Designing a minibinder for a Lactobacillaceae folate-pathway enzyme

The target, 2-amino-4-hydroxy-6-hydroxymethyldihydropteridine diphosphokinase, presents helices and loops where acidic, basic and nonpolar groups lie close together. A binder must cover the nonpolar patches while finding partners for the charges it buries. All structures and outcomes here are computed predictions, with no measured affinities behind them.

Target sequence: MTQNKVSRAYLSIGANMGNPREQLEAAMNLLRQAAGIIEVRVSSFYASEPVGGVVQDDFLNQGVLVITTLTPVELLHTLQAIEQQLHRERLIHWGPRTIDLDIVDIPGFISDTAELKVPHPEMANRRFVLVPLLEVSADDTEFHAKVTKLLEQTTDQNWVKKEA

Starting binder, with 83 residues and three helices: QSEEEELAEFERHLASISDEELEQQYRDAERALEKEERSRRLARSGDPAAKRFLGSADEVERDYALMKRIFERVKAELERRNQ

This is the structural model for those sequences.
């Protein structure tokens, strides 16, 4: 009844393993199969400036819109489990690097618990997060305006480039 | 390939990479071990997503043990280079 509220959740996802496109696609396919997921919409792939000065030619990011009946914590746990399933399948071959599936914002919801911080306190000011989110939020006037404002206000100078 | 053969291959890879790449592998291994511990807690709590995507508690424990072995290999190579 009232427990089946449909929500929009905006994610930032990233990978820099040998086949990052394949890994990001696999993650979203698993998410689409999870209970309570109505729709998953992804941005183009974006390359971004390496953090910490390490050269990583294959680091890719996407923005994601999820339409879901899951609570924020249920969505978080689903994303965490998918991360680990993919890491387990390729652990030794790909080394210790994990794919990252992060919740950035859930319009209308705020959390500041140890387990879940929404909006994400650090990622919401990073260009590699905001630029892909601008793409997937085009039909959400209020959130799209919020992302635009965050891009105007951010001090992050790192480059972000859309991939083909 | 057996797990031991894959670990040996990983160890050879670690010996071949730059100091900067090794430091990144170490940070990645720390994050991976933290995420595996989180997965252990999730599985132990009976969470439906853990059951759906991670399998049994025994499988999660084996994954943790493997990740810990990988972490120790990365740490050992880092220590070897600092001698």
């Amino acid at each position: 009844m009232t427990q089946n509220k449909v929500s929009r959740a905006y994610l930032s996802i990233g990978a820099n393993m040998g086949n990052p496109r394949e890994q990001l696609e696999a993650a979203m396919n698993l998410l689409r199969q999870a209970a309570g997921i109505i729709e998953v919409r992804v941005s183009s792939f974006y390359a971004s400036e390496p953090v910490g000065g390490v050269v990583q030619d294959d680091f890719l990011n996407q923005g994601v819109l999820v339409i879901t009946t899951l609570t924020p914590v249920e969505l978080l746990h689903t994303l965490q489990a998918i991360e680990q399933q993919l890491h387990r399948e390729r652990l030794i071959h790909w080394g210790p690097r994990t794919i990252d599936l992060d919740i950035v914002d859930i319009p209308g919801f705020i959390s500041d618990t140890a387990e879940l911080k929404v909006p994400h306190p650090e990622m919401a000011n990073r260009r590699f997060v905001l630029v892909p989110l601008l793409e997937v939020s085009a039909d959400d006037t209020e959130f799209h305006a919020k992302v635009t404002k965050l891009l105007e206000q951010t001090t992050d100078q790192n480059w972000v480039k859309k991939e083909a | 390939q057996s797990e031991e053969e894959e670990l040996a291959e990983f160890e050879r890879h670690l010996a071949s990479i730059s100091d900067e790449e090794l430091e990144q592998q170490y940070r990645d291994a720390e994050r991976a071990l933290e995420k595996e511990e989180r997965s252990r807690r999730l599985a132990r709590s009976g969470d439906p997503a853990a059951k759906r995507f991670l399998g049994s508690a025994d499988e999660v424990e084996r994954d943790y043990a493997l990740m810990k072995r990988i972490f120790e290999r990365v740490k050992a190579e880092l220590e070897r280079r600092n001698q």

Every change is made to the binder, and each design is built on and compared with the best design so far.

1. Q: Could you tell me whether D28F, R31K and A32M improve affinity? A: No, predicted affinity drops sharply. In helix 2, Asp28 forms a salt bridge with the target's Arg97, which phenylalanine cannot do, and methionine may crowd the target loop beside Ala32. The variant has no reliable placement, so these explanations are tentative.

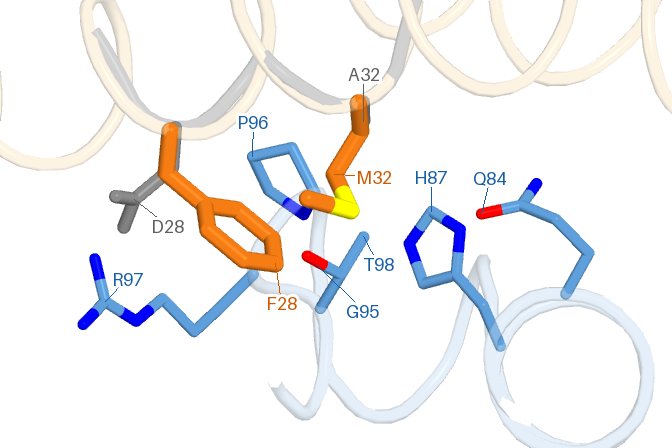
D28F and A32M overlaid on the earlier pose near target Pro96, Arg97 and Thr98, with old side chains gray, new ones orange and target residues blue. Throughout, dashed lines are the polar contacts of just the one model drawn; only those that persist from model to model count as bonds in the text.

2. Q: Suppose A49V and L54V were present. Would this be a poorer binder? A: Yes, a far poorer one is predicted. In the binder's loop, Ala49 rests on the target's Thr78, and Leu54 on its Ala81 and Gln84. Valine is bulkier than the first and shorter than the second, so either fit may suffer, though the variant's position is too uncertain to tell.

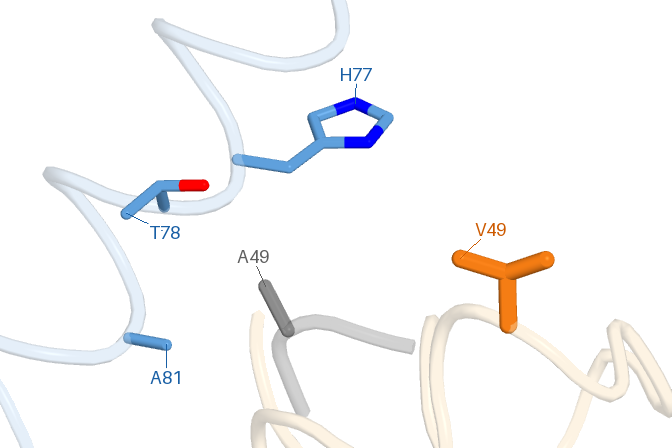
A49V overlaid on the earlier pose beside target His77, Thr78 and Ala81.

3. Q: Give me a call on R31K with D47N: keep, cut, or indifferent? A: Keep; predicted binding improves, making this the best design so far. Arg31 pairs with the target's Asp100 but also sits near its positive Arg97. Lysine retains the salt bridge without that close approach, plausibly easing repulsion. In the loop, Asn47 preserves aspartate's hydrogen bond to the target's His77. Either change could be responsible.

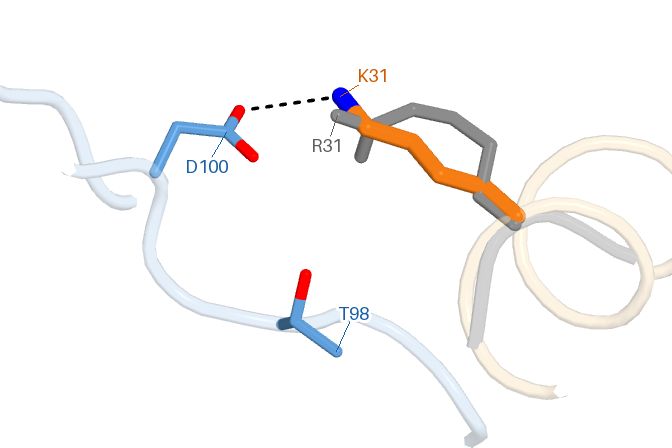
R31K beside target Thr98 and Asp100.

4. Q: Assume Q25V, K31Y and K35S were introduced. Is binding predicted to drop? A: Yes, steeply, and no dependable binding mode emerges. Along helix 2, Gln25 touches the target's Pro96, Lys31 pairs with its Asp100, and Lys35 bridges its Glu83 and Asp100. Tyrosine and serine carry no charge, so probably those acids lose their partners.

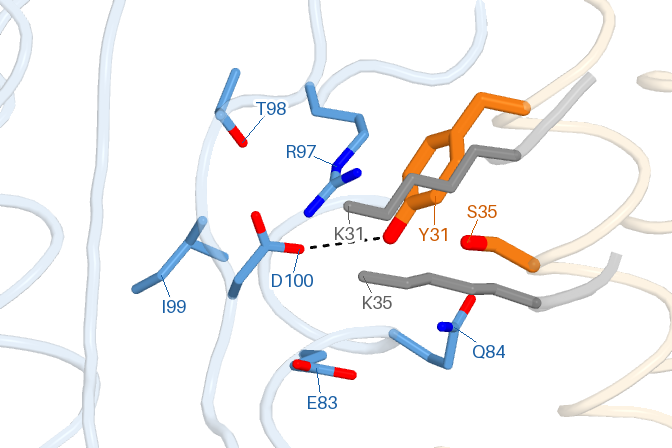
K35S and K31Y near target Glu83, Thr98 and Asp100.

5. Q: Is the F10M, A32E, L66M variant an upgrade or a downgrade? A: A predicted downgrade. Met10, like phenylalanine, touches the target's Trp94, but helix 3 loses Leu66's contact with its Leu91. Glu32 gains a salt bridge to the target's Arg97 while the binder's Asp28 loses its own, suggesting that the new acid merely displaces the old.

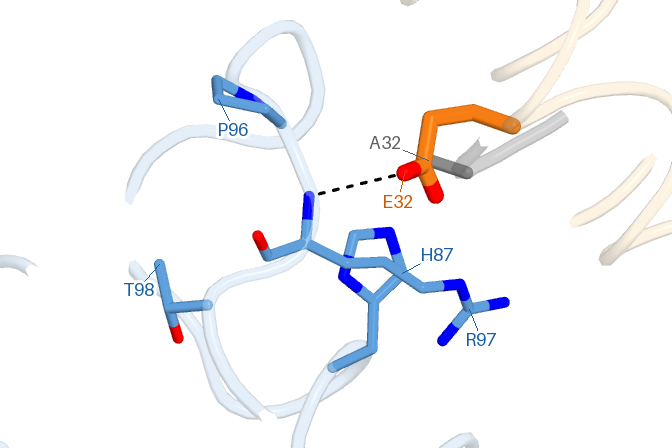
A32E among target His87, Pro96 and Arg97.

6. Q: Do A29Q, R52M and L54S weaken binding? A: Yes, greatly in the prediction, which cannot settle on a bound arrangement. Glutamine may be too large where Ala29 meets the target's Pro96. Methionine cannot make Arg52's hydrogen bond to the target's Gln33 backbone, and serine offers little of Leu54's nonpolar cover for its Ala81.

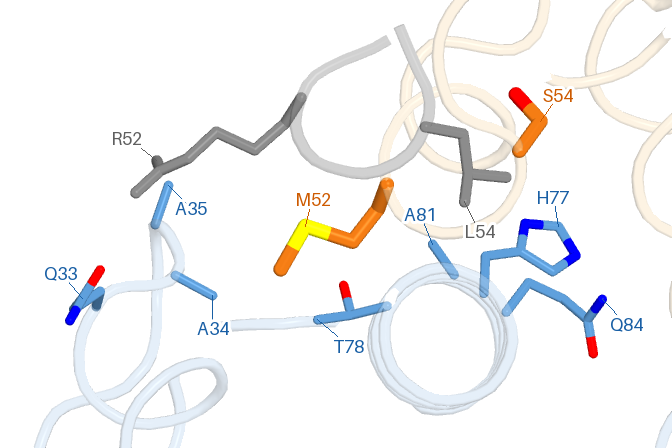
R52M and L54S overlaid on the earlier pose near target Gln33, Ala81 and Gln84.

7. Q: Could you tell me whether I17V and R52P improve affinity? A: Yes, predicted affinity improves, and both are carried forward. Loop position 17 makes no lasting target contact with either side chain. Pro52 gives up the bond to the target's Gln33, so that bond appears dispensable. The binder's Leu42 and Ala50 now meet the target's Ala81 and His77, respectively. Proline may stiffen the loop usefully, but the contacts leave the cause open.

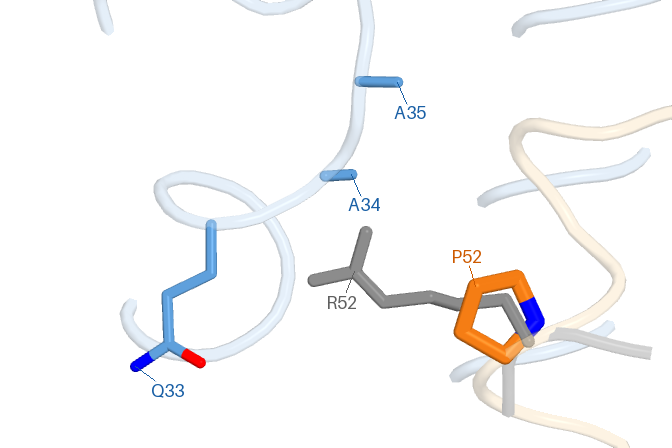
R52P beside target Gln33, Ala34 and Ala35.

8. Q: Suppose K35E and S39A were present. Would this be a poorer binder? A: Yes, much poorer by prediction. Glu35 loses lysine's salt bridges to the target's Glu83 and Asp100 and pairs with its Arg97 instead, as the binder shifts. Ala39 still touches the target's Gln84 but lacks serine's hydrogen bond. Putting an acid near two acids seems the likelier problem.

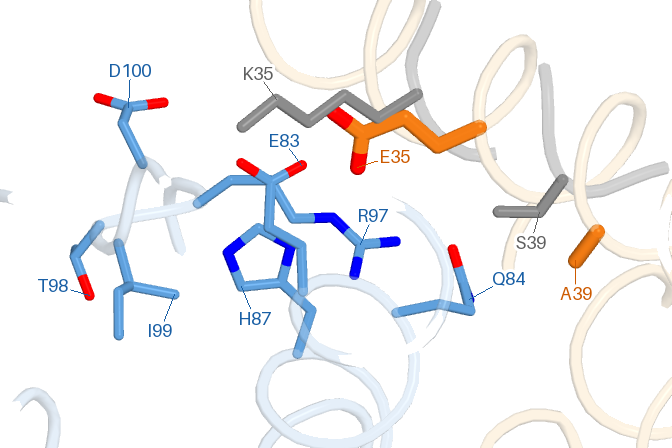
K35E and S39A near target Glu83, Gln84, Arg97 and Asp100.

9. Q: Give me a call on F53V with L54W: keep, cut, or indifferent? A: Cut; predicted binding worsens greatly, with no trustworthy docked position. Phe53 fills a nonpolar patch formed by the target's Leu30, Ala34, Ala81 and Ile82. Valine probably underfills it, while tryptophan may overfill Leu54's place against the target helix.

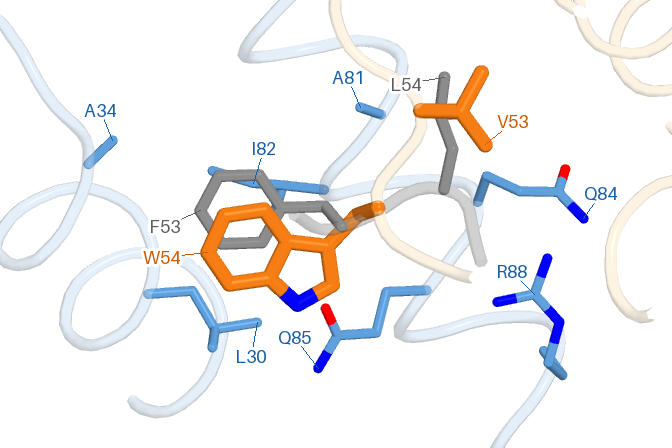
L54W and F53V overlaid on the earlier pose near target Leu30, Ala81, Ile82 and Gln84.

10. Q: Assume Q24R, R38I and S39A were introduced. Is binding predicted to drop? A: No, it is predicted to rise, and this becomes the best design so far. In helix 2, Ile38 stays against the target's Gln80 but surrenders arginine's salt bridge to its Glu83. Ala39 again trades away the hydrogen bond to the target's Gln84, and Arg24 brings a like charge near its Arg97. These contacts do not explain the gain, though S39A's presence here points to K35E as the trouble in design 8.

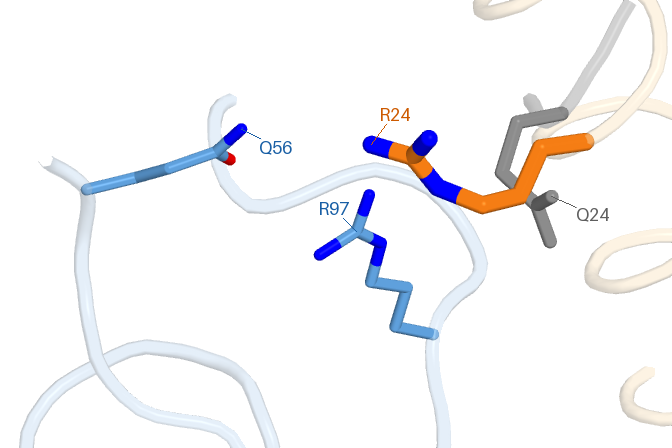
Q24R near target Gln56 and Arg97.

11. Q: Is the A50V, E59Q variant an upgrade or a downgrade? A: A downgrade, as modelled. Val50 presses more fully against the target's His77 and Ala81, and Gln59, in helix 3, against its Arg88. However, the binder's Asn47 loses its hold on His77. The extra bulk may pry the loop away, and removing an acid near Arg88 may also cost something.

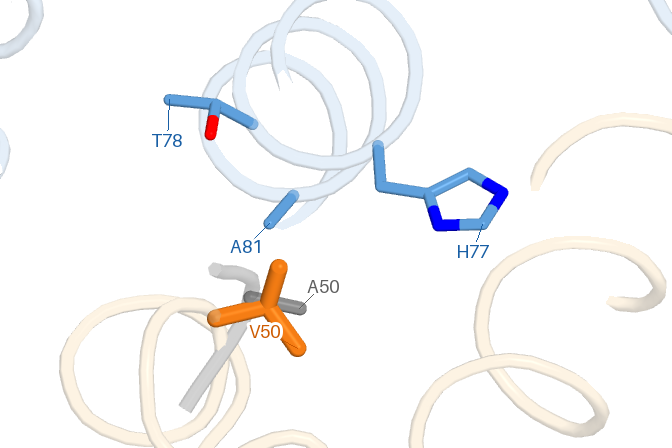
A50V beside target His77, Thr78 and Ala81.

12. Q: Do K31M and K35H weaken binding? A: Yes, a large loss is predicted. Met31 finds no lasting partner, His35 hydrogen-bonds to the target's His87, and the binder shifts. Neither replacement pairs with the target's Glu83 or Asp100, suggesting that positive charge matters here.

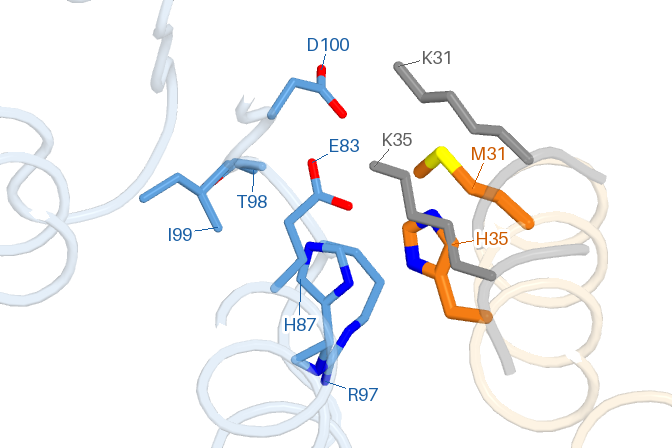
K35H and K31M near target Glu83, His87 and Asp100.

13. Q: Could you tell me whether E6I and K35E improve affinity? A: No, predicted affinity falls sharply. In helix 1, Glu6 lies against the target's Ile92, whereas Ile6 only grazes its Trp94. Glu35 again turns to the target's Arg97, and the binder moves. The repeated pattern implicates the charge reversal, though neither design isolates it.

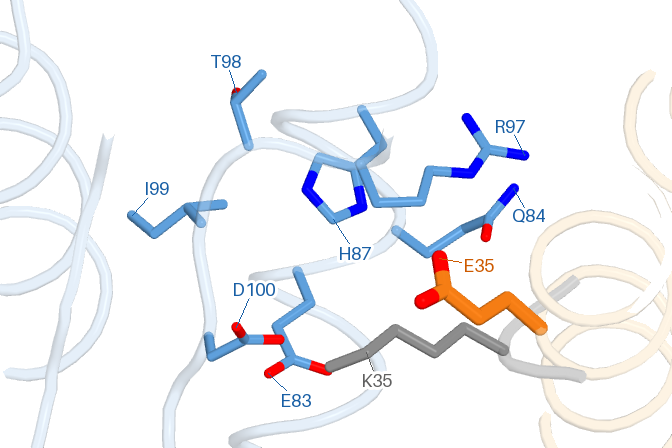
K35E near target Glu83, His87, Arg97 and Asp100.

14. Q: Suppose E36F, G55Q and L66E were present. Would this be a poorer binder? A: Yes, far poorer in the model. Phe36 lies against the target's Gln84 and His87 but loses glutamate's hydrogen bond to Gln84. Gln55 adds contact with the target's Arg88, while Glu66 meets its Leu91 instead of Ile92. A lost hydrogen bond and a charge on nonpolar surface could both contribute.

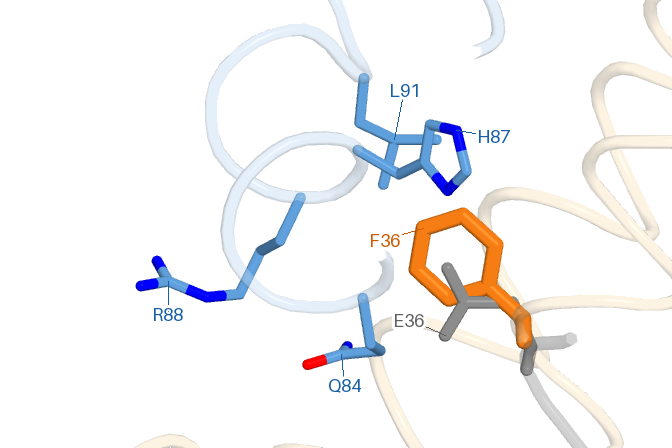
E36F beside target Gln84, His87 and Arg88.

15. Q: Give me a call on E21Y with I70G: keep, cut, or indifferent? A: Cut; predicted binding is much worse. Tyr21 forfeits glutamate's salt bridge to the target's Arg97, and Gly70 loses isoleucine's contact with its Pro96. Glycine may also loosen helix 3, and the binder's Ala29 loses Pro96 too.

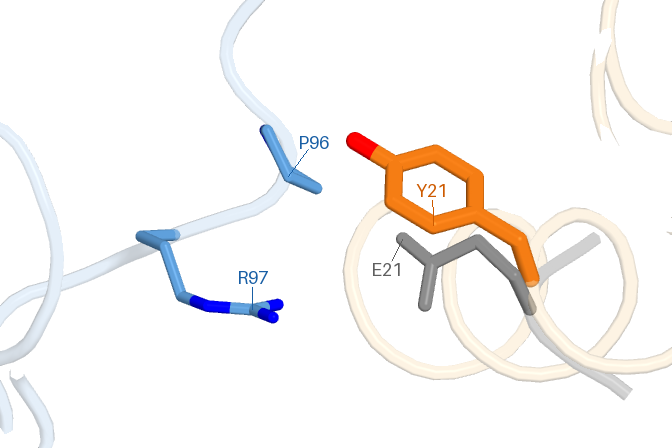
E21Y near target Pro96 and Arg97.

Design 10 is the best overall, carrying I17V, Q24R, R31K, R38I, S39A, D47N and R52P. It is predicted to bind far better than the start, with a confidently modelled interface.

Final sequence: QSEEEELAEFERHLASVSDEELERQYRDAEKALEKEEIARRLARSGNPAAKPFLGSADEVERDYALMKRIFERVKAELERRNQ

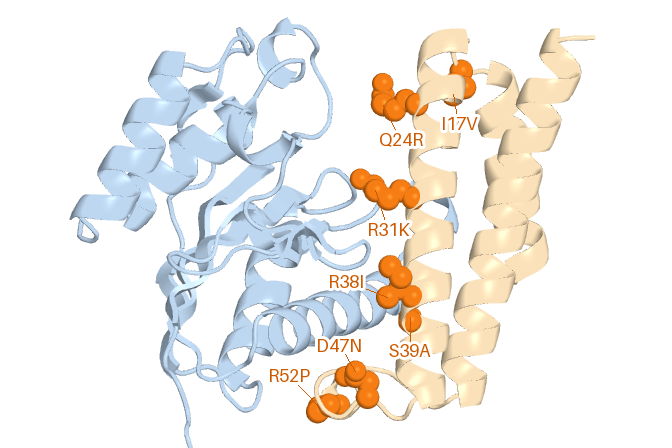
The final complex, with the target pale blue, the binder pale orange and side chains differing from the start as orange spheres.

What does this target want? Since changes always come in groups, each preference is an inference. The predictions favor binder lysines at 31 and 35 facing the target's Asp100 and Glu83, acids at 21 and 63 for its Arg97 and Arg88, and hydrogen-bonding side chains at 36 and 47 for its Gln84 and His77. They also favor nonpolar cover: the binder's Phe53 and Leu54 around the target's Ala81, Phe10 and Leu66 on its Ile92, and Ala29, Met67 and Ile70 on its Pro96. They disfavor removing or reversing the charge at binder position 35, replacing Leu54 with valine, serine or tryptophan, and enlarging the alanines at 29, 32, 49 and 50.